Minibinder designs against a surface-adhesin protein E-like domain

The target was a surface-adhesin protein E-like domain-containing protein from Pseudomonadota.

Target sequence: MLINNSLLSIIFLLSFSAYANNWQEIGKDSNGHIHYVDINNIREGDGVIYYWSLMNFLETTTLGTRSNVSKYKVDCTDEKQTWLSYVYFSESMGKGKKITSLVPVWNHYGSTLNEIRNLTPNSIEYRLMRFVCEKKM

Starting binder sequence: QTLDELKEHVEFILKTSKEKEVRRLAKEYLKKFPKVKKAGKFSKDVRKILAKLFRKAHNDFTKPR

Folding the sequences together gives this model.
Amino acid sequence: MLINNSLLSIIFLLSFSAYANNWQEIGKDSNGHIHYVDINNIREGDGVIYYWSLMNFLETTTLGTRSNVSKYKVDCTDEKQTWLSYVYFSESMGKGKKITSLVPVWNHYGSTLNEIRNLTPNSIEYRLMRFVCEKKM
Amino acid sequence: QTLDELKEHVEFILKTSKEKEVRRLAKEYLKKFPKVKKAGKFSKDVRKILAKLFRKAHNDFTKPR
């Protein structure tokens, strides 16, 4: 039956598409690192926004890393970001091998150390927050 | 399981960092880890250690070669 074969092909193609990253450059921080947001993976739930950012380092670090991919959630009303996880990579743009990573679950254990507040408007952190908050509109 | 992942990450920091204060904070957390795992939560002292450690380790992870 044509429907079954067509549905399988469509599902397969859509699955590949759904996982593609789209790193949009947001800006450079004071250390010269370039920051991006994955605009294909901005997600909203329960009044907060989840997003992934990528940081390309200006130079290779002492640990041999060249980029970092981090997951955040942001409360746009309170202007608070929470750093949810990170992976450091050996090559630019989240490529190469994973050097180190963490899924910090500190708030399950009563810690707020991964919360970022009181952002200055010129900071890269503020620009990232404003960008994703305006996108949800 | 996630406390064990955090412990392993702090061990990585201790093994790779050249910063004296980062190494001191990492050791301090690891000494407290058995109690943290048993309690299933961070005491105020542990929260202070982790806050200082990760703030300094992030800088360490981004230093140029």

All structures and mutation effects were computed predictions, not measurements.

Design 1. H9→F + R47→Q + P64→Y: predicted to bind more loosely than the starting binder. Neither sequence could be placed reliably on the target, so no contacts explained the difference. The starting binder remained the running best.

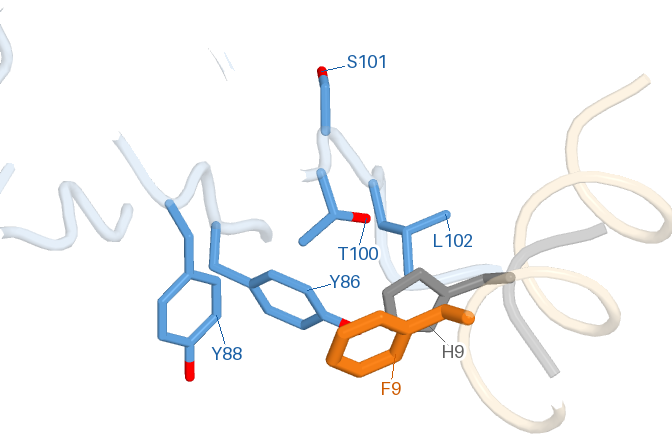
Binder H9→F near target Y86, T100 and S101, with the old side chain gray, the new one orange and target residues blue. Dashes in these pictures mark polar contacts in a single prediction; the text counts only contacts that most of the models share.

Design 2. A51→S + A57→W + F61→V seemed to help predicted binding, and all were kept. A defined binding arrangement appeared, with the binder's third helix laying W57 against target Y86 and Y88, and V61 against target L63 and Y88. Binder S51 only grazed target L113. Tryptophan offers two tyrosines far more surface than alanine does, although no mutation was isolated.

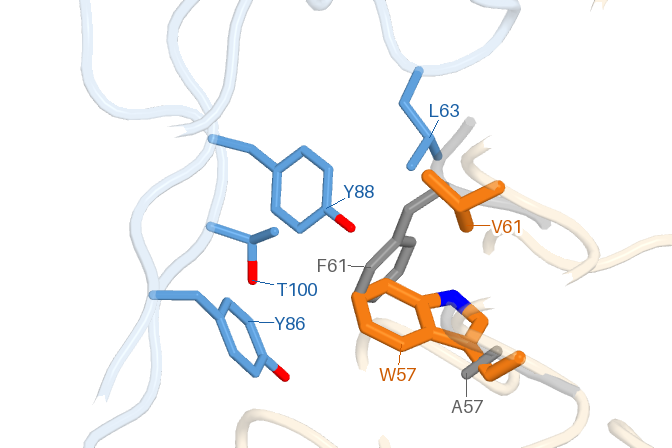
Binder F61→V and A57→W with target L63, Y86, Y88 and T100.

Design 3. When introduced into this binder, Q1→W + L6→F impaired predicted binding and was dropped. Binder Q1 had rested against target V103 and V105, and binder L6 against target L102 and W106. With both enlarged, the placement became uncertain, perhaps because the rings crowded this patch.

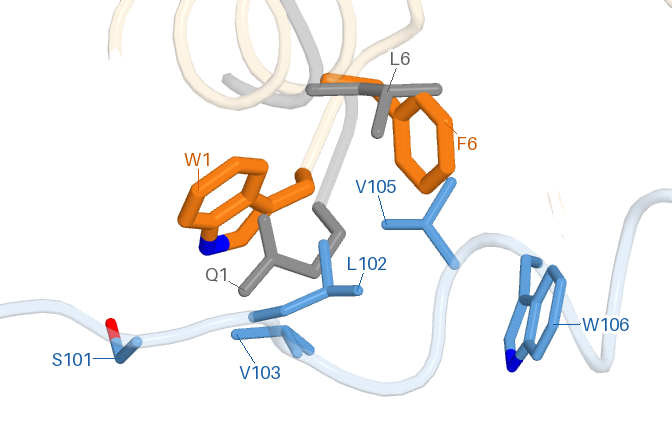
Binder Q1→W and L6→F with target L102, V103, V105 and W106.

Design 4. Introduced into the running best, T2→W produced a large predicted gain in binding and was carried forward. Threonine had made no consistent contact, whereas tryptophan reached from the first helix to target P104 and V105, probably burying their nonpolar surface. Binder E5 and H9 also met target V103 and S101, respectively, while binder R47 left target S111 and binder F54 left target W106.

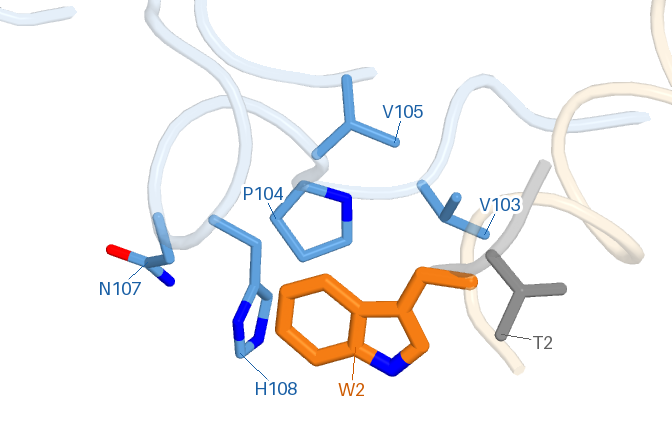
Binder T2→W with target V103, P104, V105 and H108.

Design 5. The predicted effect of W2→T + S51→A + T62→I was unfavorable, and the set was discarded. Binder T2 only brushed target V105, and A51 had less contact with target L113 than serine had. Binder I62 added side-chain contact with target H33 and M55, but first-helix contacts with target I99, S101 and V103 disappeared. Given design 4, removing the tryptophan was the likeliest cost.

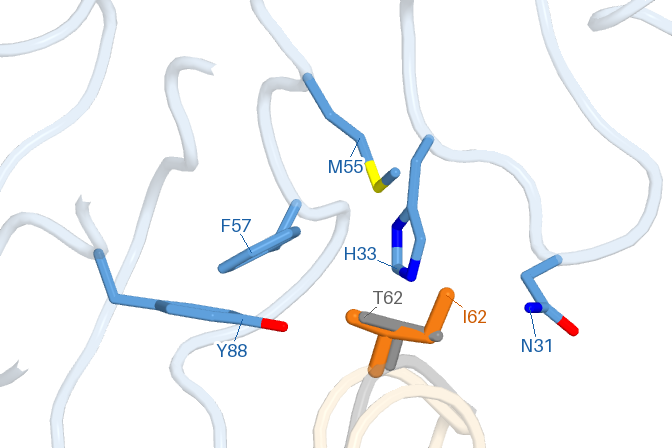
Binder T62→I with target H33, M55 and F57.

Design 6. F42→L + T62→I: likely a tighter binder than the running best, which it replaced. Binder L42 gave up phenylalanine's contact with target V105 but stayed against target Y109 and added a backbone hydrogen bond to it. Binder I62 retained the backbone hydrogen bond to target H33 and touched target M55 as well as F57, greasy neighbors that suit isoleucine. Either mutation could have supplied the gain.

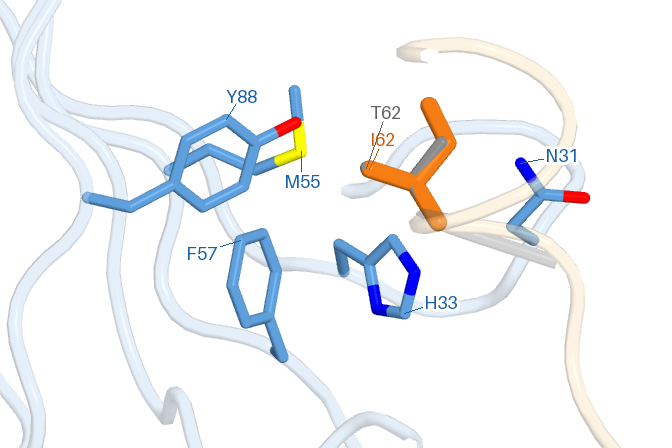
Binder T62→I beside target N31, H33, M55 and F57.

Design 7. F54→V + H58→N seemed to hurt predicted binding badly, and neither was kept. Binder F54 had touched target L102, while binder H58 had lain against target W83 and hydrogen-bonded to target Y88. The mutant had no dependable placement. Asparagine can hydrogen-bond but lacks histidine's ring, a possible cause that this pair could not isolate.

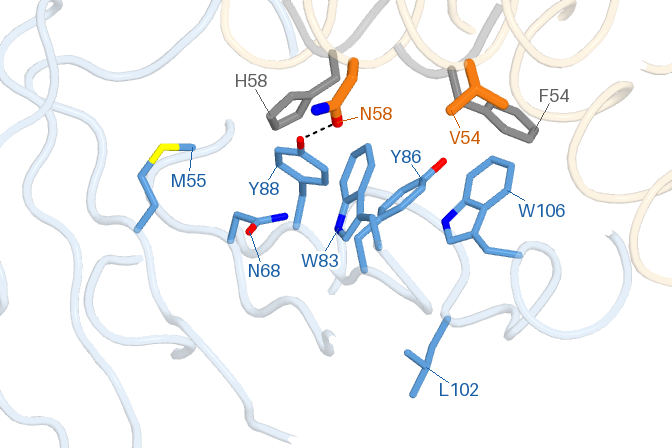
Binder H58→N and F54→V with target W83, Y86, Y88 and L102.

Design 8. In this binder, F12→Y + F54→W severely impaired modelled binding and was set aside. Binder F12 had touched target L63, I99 and T100, but tyrosine kept only T100. Binder W54 traded target L102 for W83 and Y86, and contacts with target M55, S101 and N114 vanished elsewhere. A hydroxyl in a nonpolar patch or an oversized ring could have disturbed the fit.

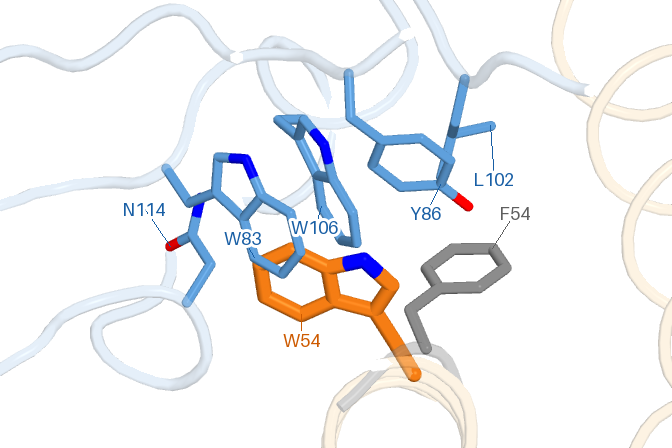
Binder F54→W with target W83, Y86 and L102.

Design 9. Introduced into the running best, F12→G + F54→W produced a large predicted loss in binding and was rejected. The model could no longer settle the binder on the target. Glycine removed the ring that had covered target L63, I99 and T100, and it also tends to destabilize helices. With W54 again present, the blame could not be divided.

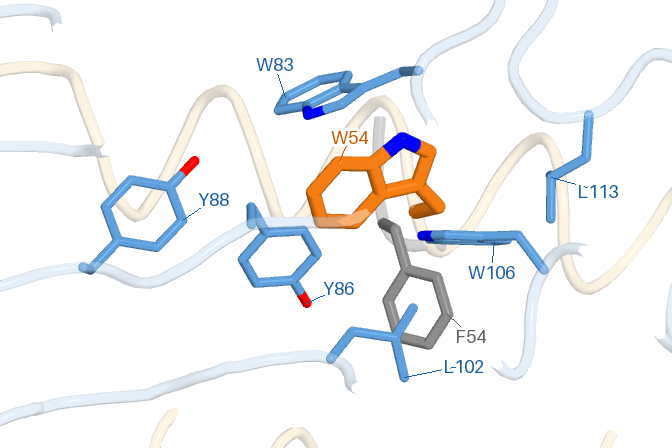
Binder F54→W among target W83, Y86, L102 and W106.

Design 10. The computed effect of F12→L + K48→E on binding was unfavorable, so neither was retained. Binder L12 only skimmed target L63, I99 and T100, and E48 had less contact with target L113 than lysine had. Binder H9 also lost its hydrogen bond to the target S101 backbone. Leucine may have been too small to replace the ring, although the charge reversal could have contributed.

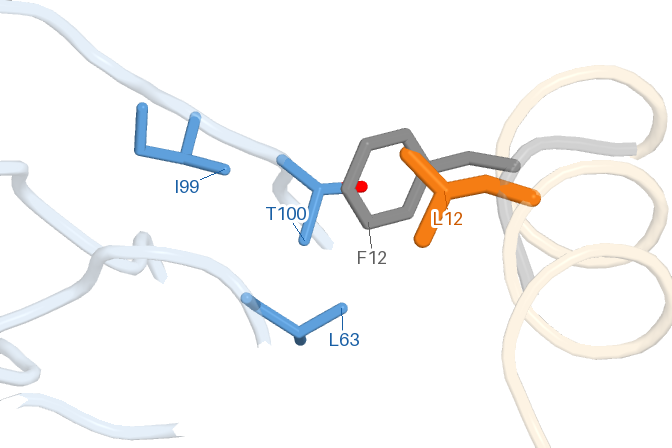
Binder F12→L with target L63, I99 and T100.

Design 11. F54→V + P64→K: expected to bind more tightly, and adopted as the running best. Binder V54 touched target W83 and Y86 as well as L102, suggesting that a compact side chain nestled well there. Binder K64 and I62 both gained backbone hydrogen bonds to target N31, perhaps because removing proline freed the tail. The shares were unresolved, but V54's presence here pointed to H58→N as the problem in design 7.

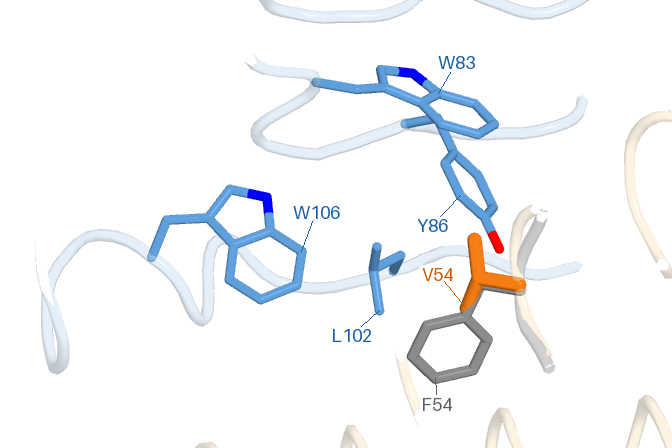
Binder F54→V with target W83, Y86, L102 and W106.

Design 12. E5→D + S51→N + K63→R seemed not to matter for predicted binding, and the running best stood. Binder D5 still touched target V103, and R63, like lysine, was marginal to target N31. Binder N51 kept its contact and backbone hydrogen bond with target L113. Hydrogen bonds from binder position 51 to target N114 and from binder I62 to target N31 were lost without evident net cost.

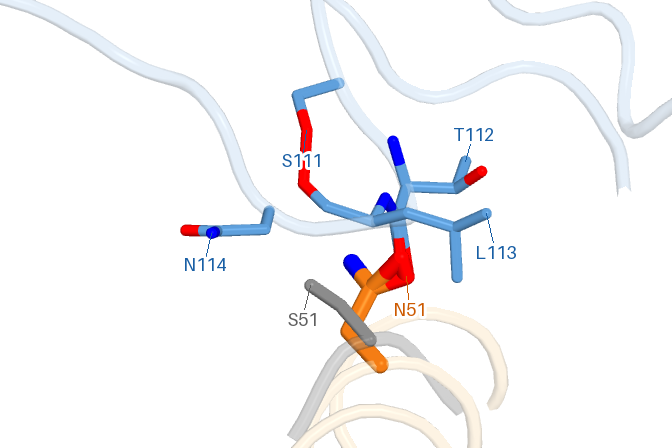
Binder S51→N with target L113 and N114.

Design 13. When introduced into this binder, H9→N + R65→I sharply impaired predicted binding and was dropped. Binder H9 had lain against target Y86, T100, S101 and L102, hydrogen-bonding to the first two and to the S101 backbone. Asparagine bonded to the target S101 and V103 backbones but lost Y86 and T100. Binder position 65 was peripheral either way, so the missing histidine was the more plausible cause.

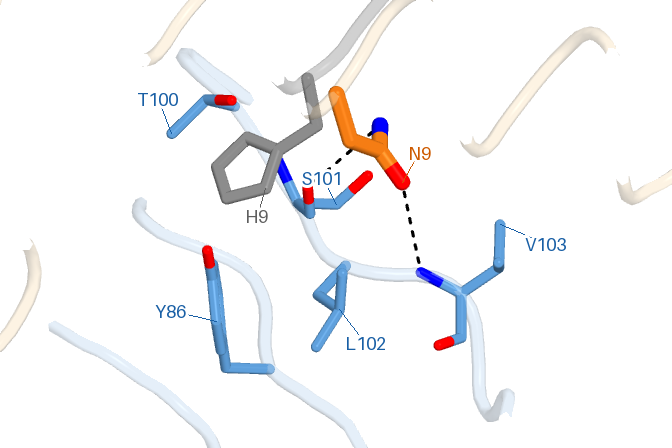
Binder H9→N with target Y86, T100, S101, L102 and V103.

Design 14. Introduced into the running best, K41→L + H58→W produced a large loss in modelled binding and was discarded. Binder K41 had leaned on target Y109, but the mutant could not be positioned with any certainty. Tryptophan may have been too bulky to reproduce binder H58's fit against target W83 and its hydrogen bond to target Y88.

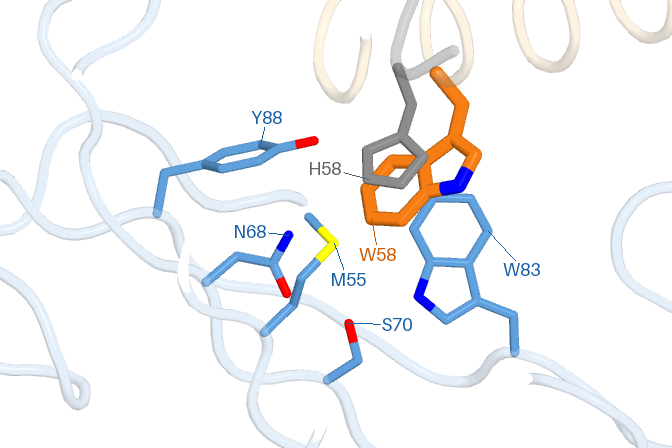
Binder H58→W with target M55, N68, W83 and Y88.

Design 15. The predicted effect of L6→E + R65→S was strongly unfavorable, and neither was kept. Binder L6 had touched target V105, whereas glutamate lay against target L102, a poor partner for a charge. Binder W2, E5 and H9 each lost a contact, suggesting that the first helix had shifted. Binder S65 shed only a faint contact with target T62.

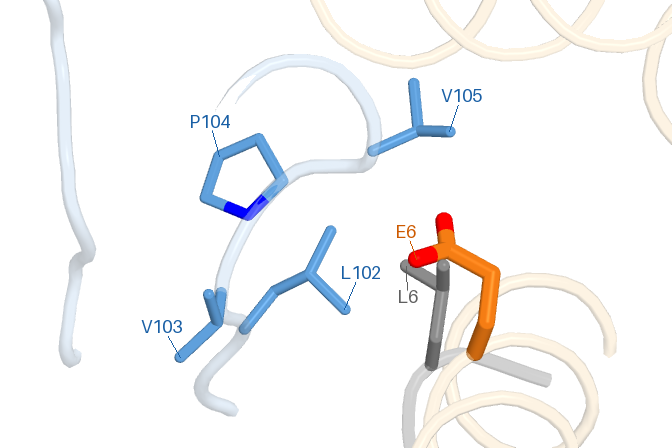
Binder L6→E with target L102, V103 and V105.

Design 16. K41→L: likely on par with the running best in binding, and not adopted. Leucine lay against target Y109 as lysine had, so the charge appeared dispensable, although binder S51 lost side-chain contact with target L113. This result implicated H58→W in design 14.

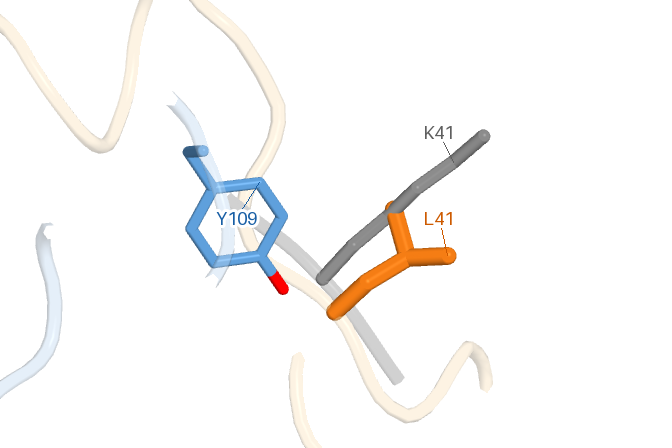
Binder K41→L with target Y109.

Design 17. K41→L + V61→F seemed to hurt predicted binding greatly and was rejected. Binder F61 added target F57 and T65 to valine's partners, target T61, L63 and Y88. However, binder W57 lost target L63, and binder L41 only grazed target Y109. Since K41→L alone had been neutral, the phenylalanine probably did the damage by crowding its neighbors, despite touching more residues.

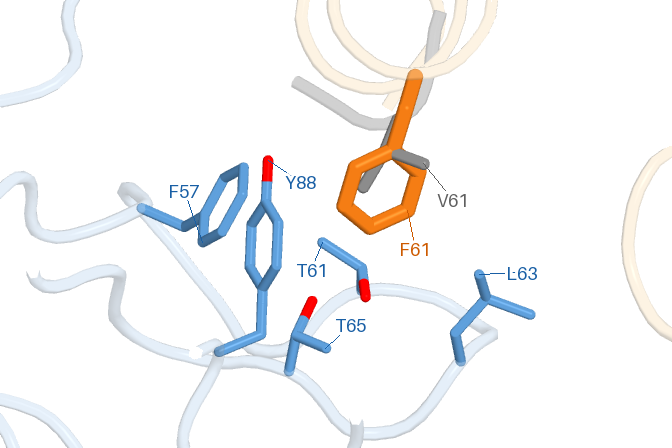
Binder V61→F with target F57, T61, L63, T65 and Y88.

Design 18. In this binder, G40→W severely impaired predicted binding and was dropped. Glycine had made only slight contact with target Y109, yet its replacement left the complex without a reliable arrangement. The binder loop may have needed glycine's backbone freedom or lacked room for a large ring.

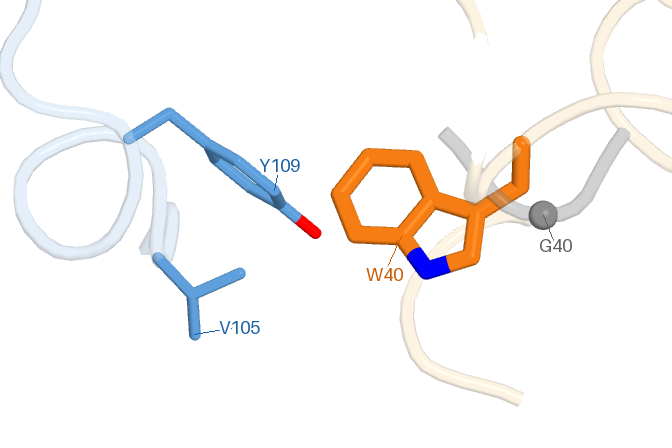
Binder G40→W with target V105 and Y109.

Design 19. Introduced into the running best, K48→L + L50→M produced no net change in predicted binding and was not carried forward. Binder position 48 stayed at the fringe of target L113. Binder M50 met target W106 as leucine had, consistent with an exchange of similar hydrophobic side chains.

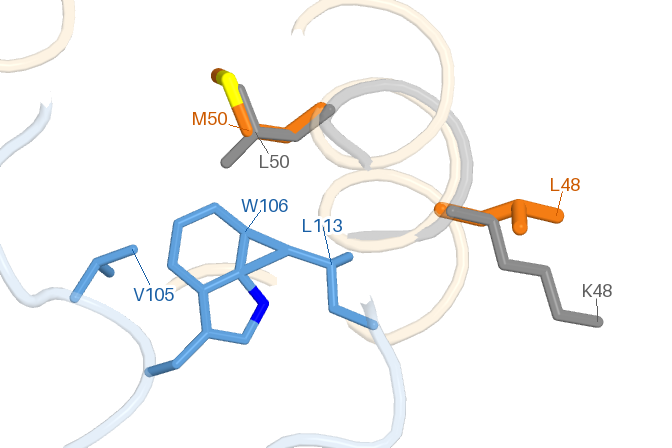
Binder L50→M and K48→L with target V105, W106 and L113.

Design 11 was the overall best, with a confidently modelled interface and far better predicted binding than the start. It carried T2→W + F42→L + A51→S + F54→V + A57→W + F61→V + T62→I + P64→K.

Final binder sequence: QWLDELKEHVEFILKTSKEKEVRRLAKEYLKKFPKVKKAGKLSKDVRKILSKLVRKWHNDVIKKR

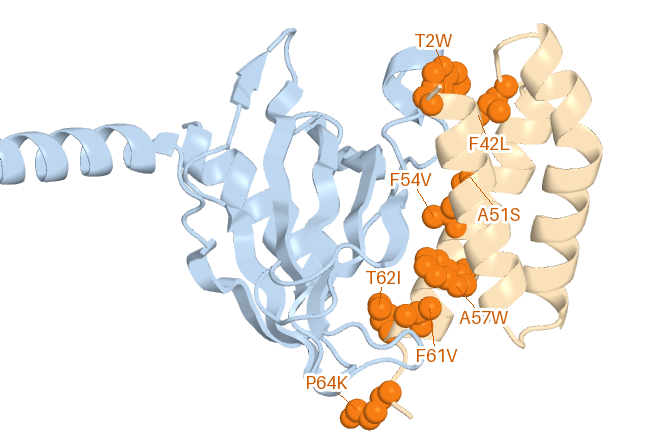
The final complex, with the target pale blue, the binder pale orange and side chains that differ from the start as orange spheres.

On the binder's first helix, the predictions favored tryptophan at position 2, the clearest single gain, finally lying against target V105, H108 and Y109. They also favored keeping nonpolar L6 beside target V105, the hydrogen-bonding ring of H9 at target Y86, T100 and S101, and F12 over target L63 and I99.

On the third helix, they favored rings at binder W57 and H58, facing target W83, Y86 and Y88, flanked by compact V54 and V61, with hydrophobic I62 against target M55 and F57. Binder L42 and K64 supplied backbone hydrogen bonds to target Y109 and N31. Most of these preferences came from combined mutations and were less certain. Binder positions 5, 41, 48, 50, 51 and 63 tolerated some substitutions.

The predictions argued against bulk at binder positions 40 and 61, tryptophan at 54, a negative charge at 6, and replacing H9, F12 or H58. Large rings appeared useful where there was open nonpolar surface to cover, and costly where the fit was already close.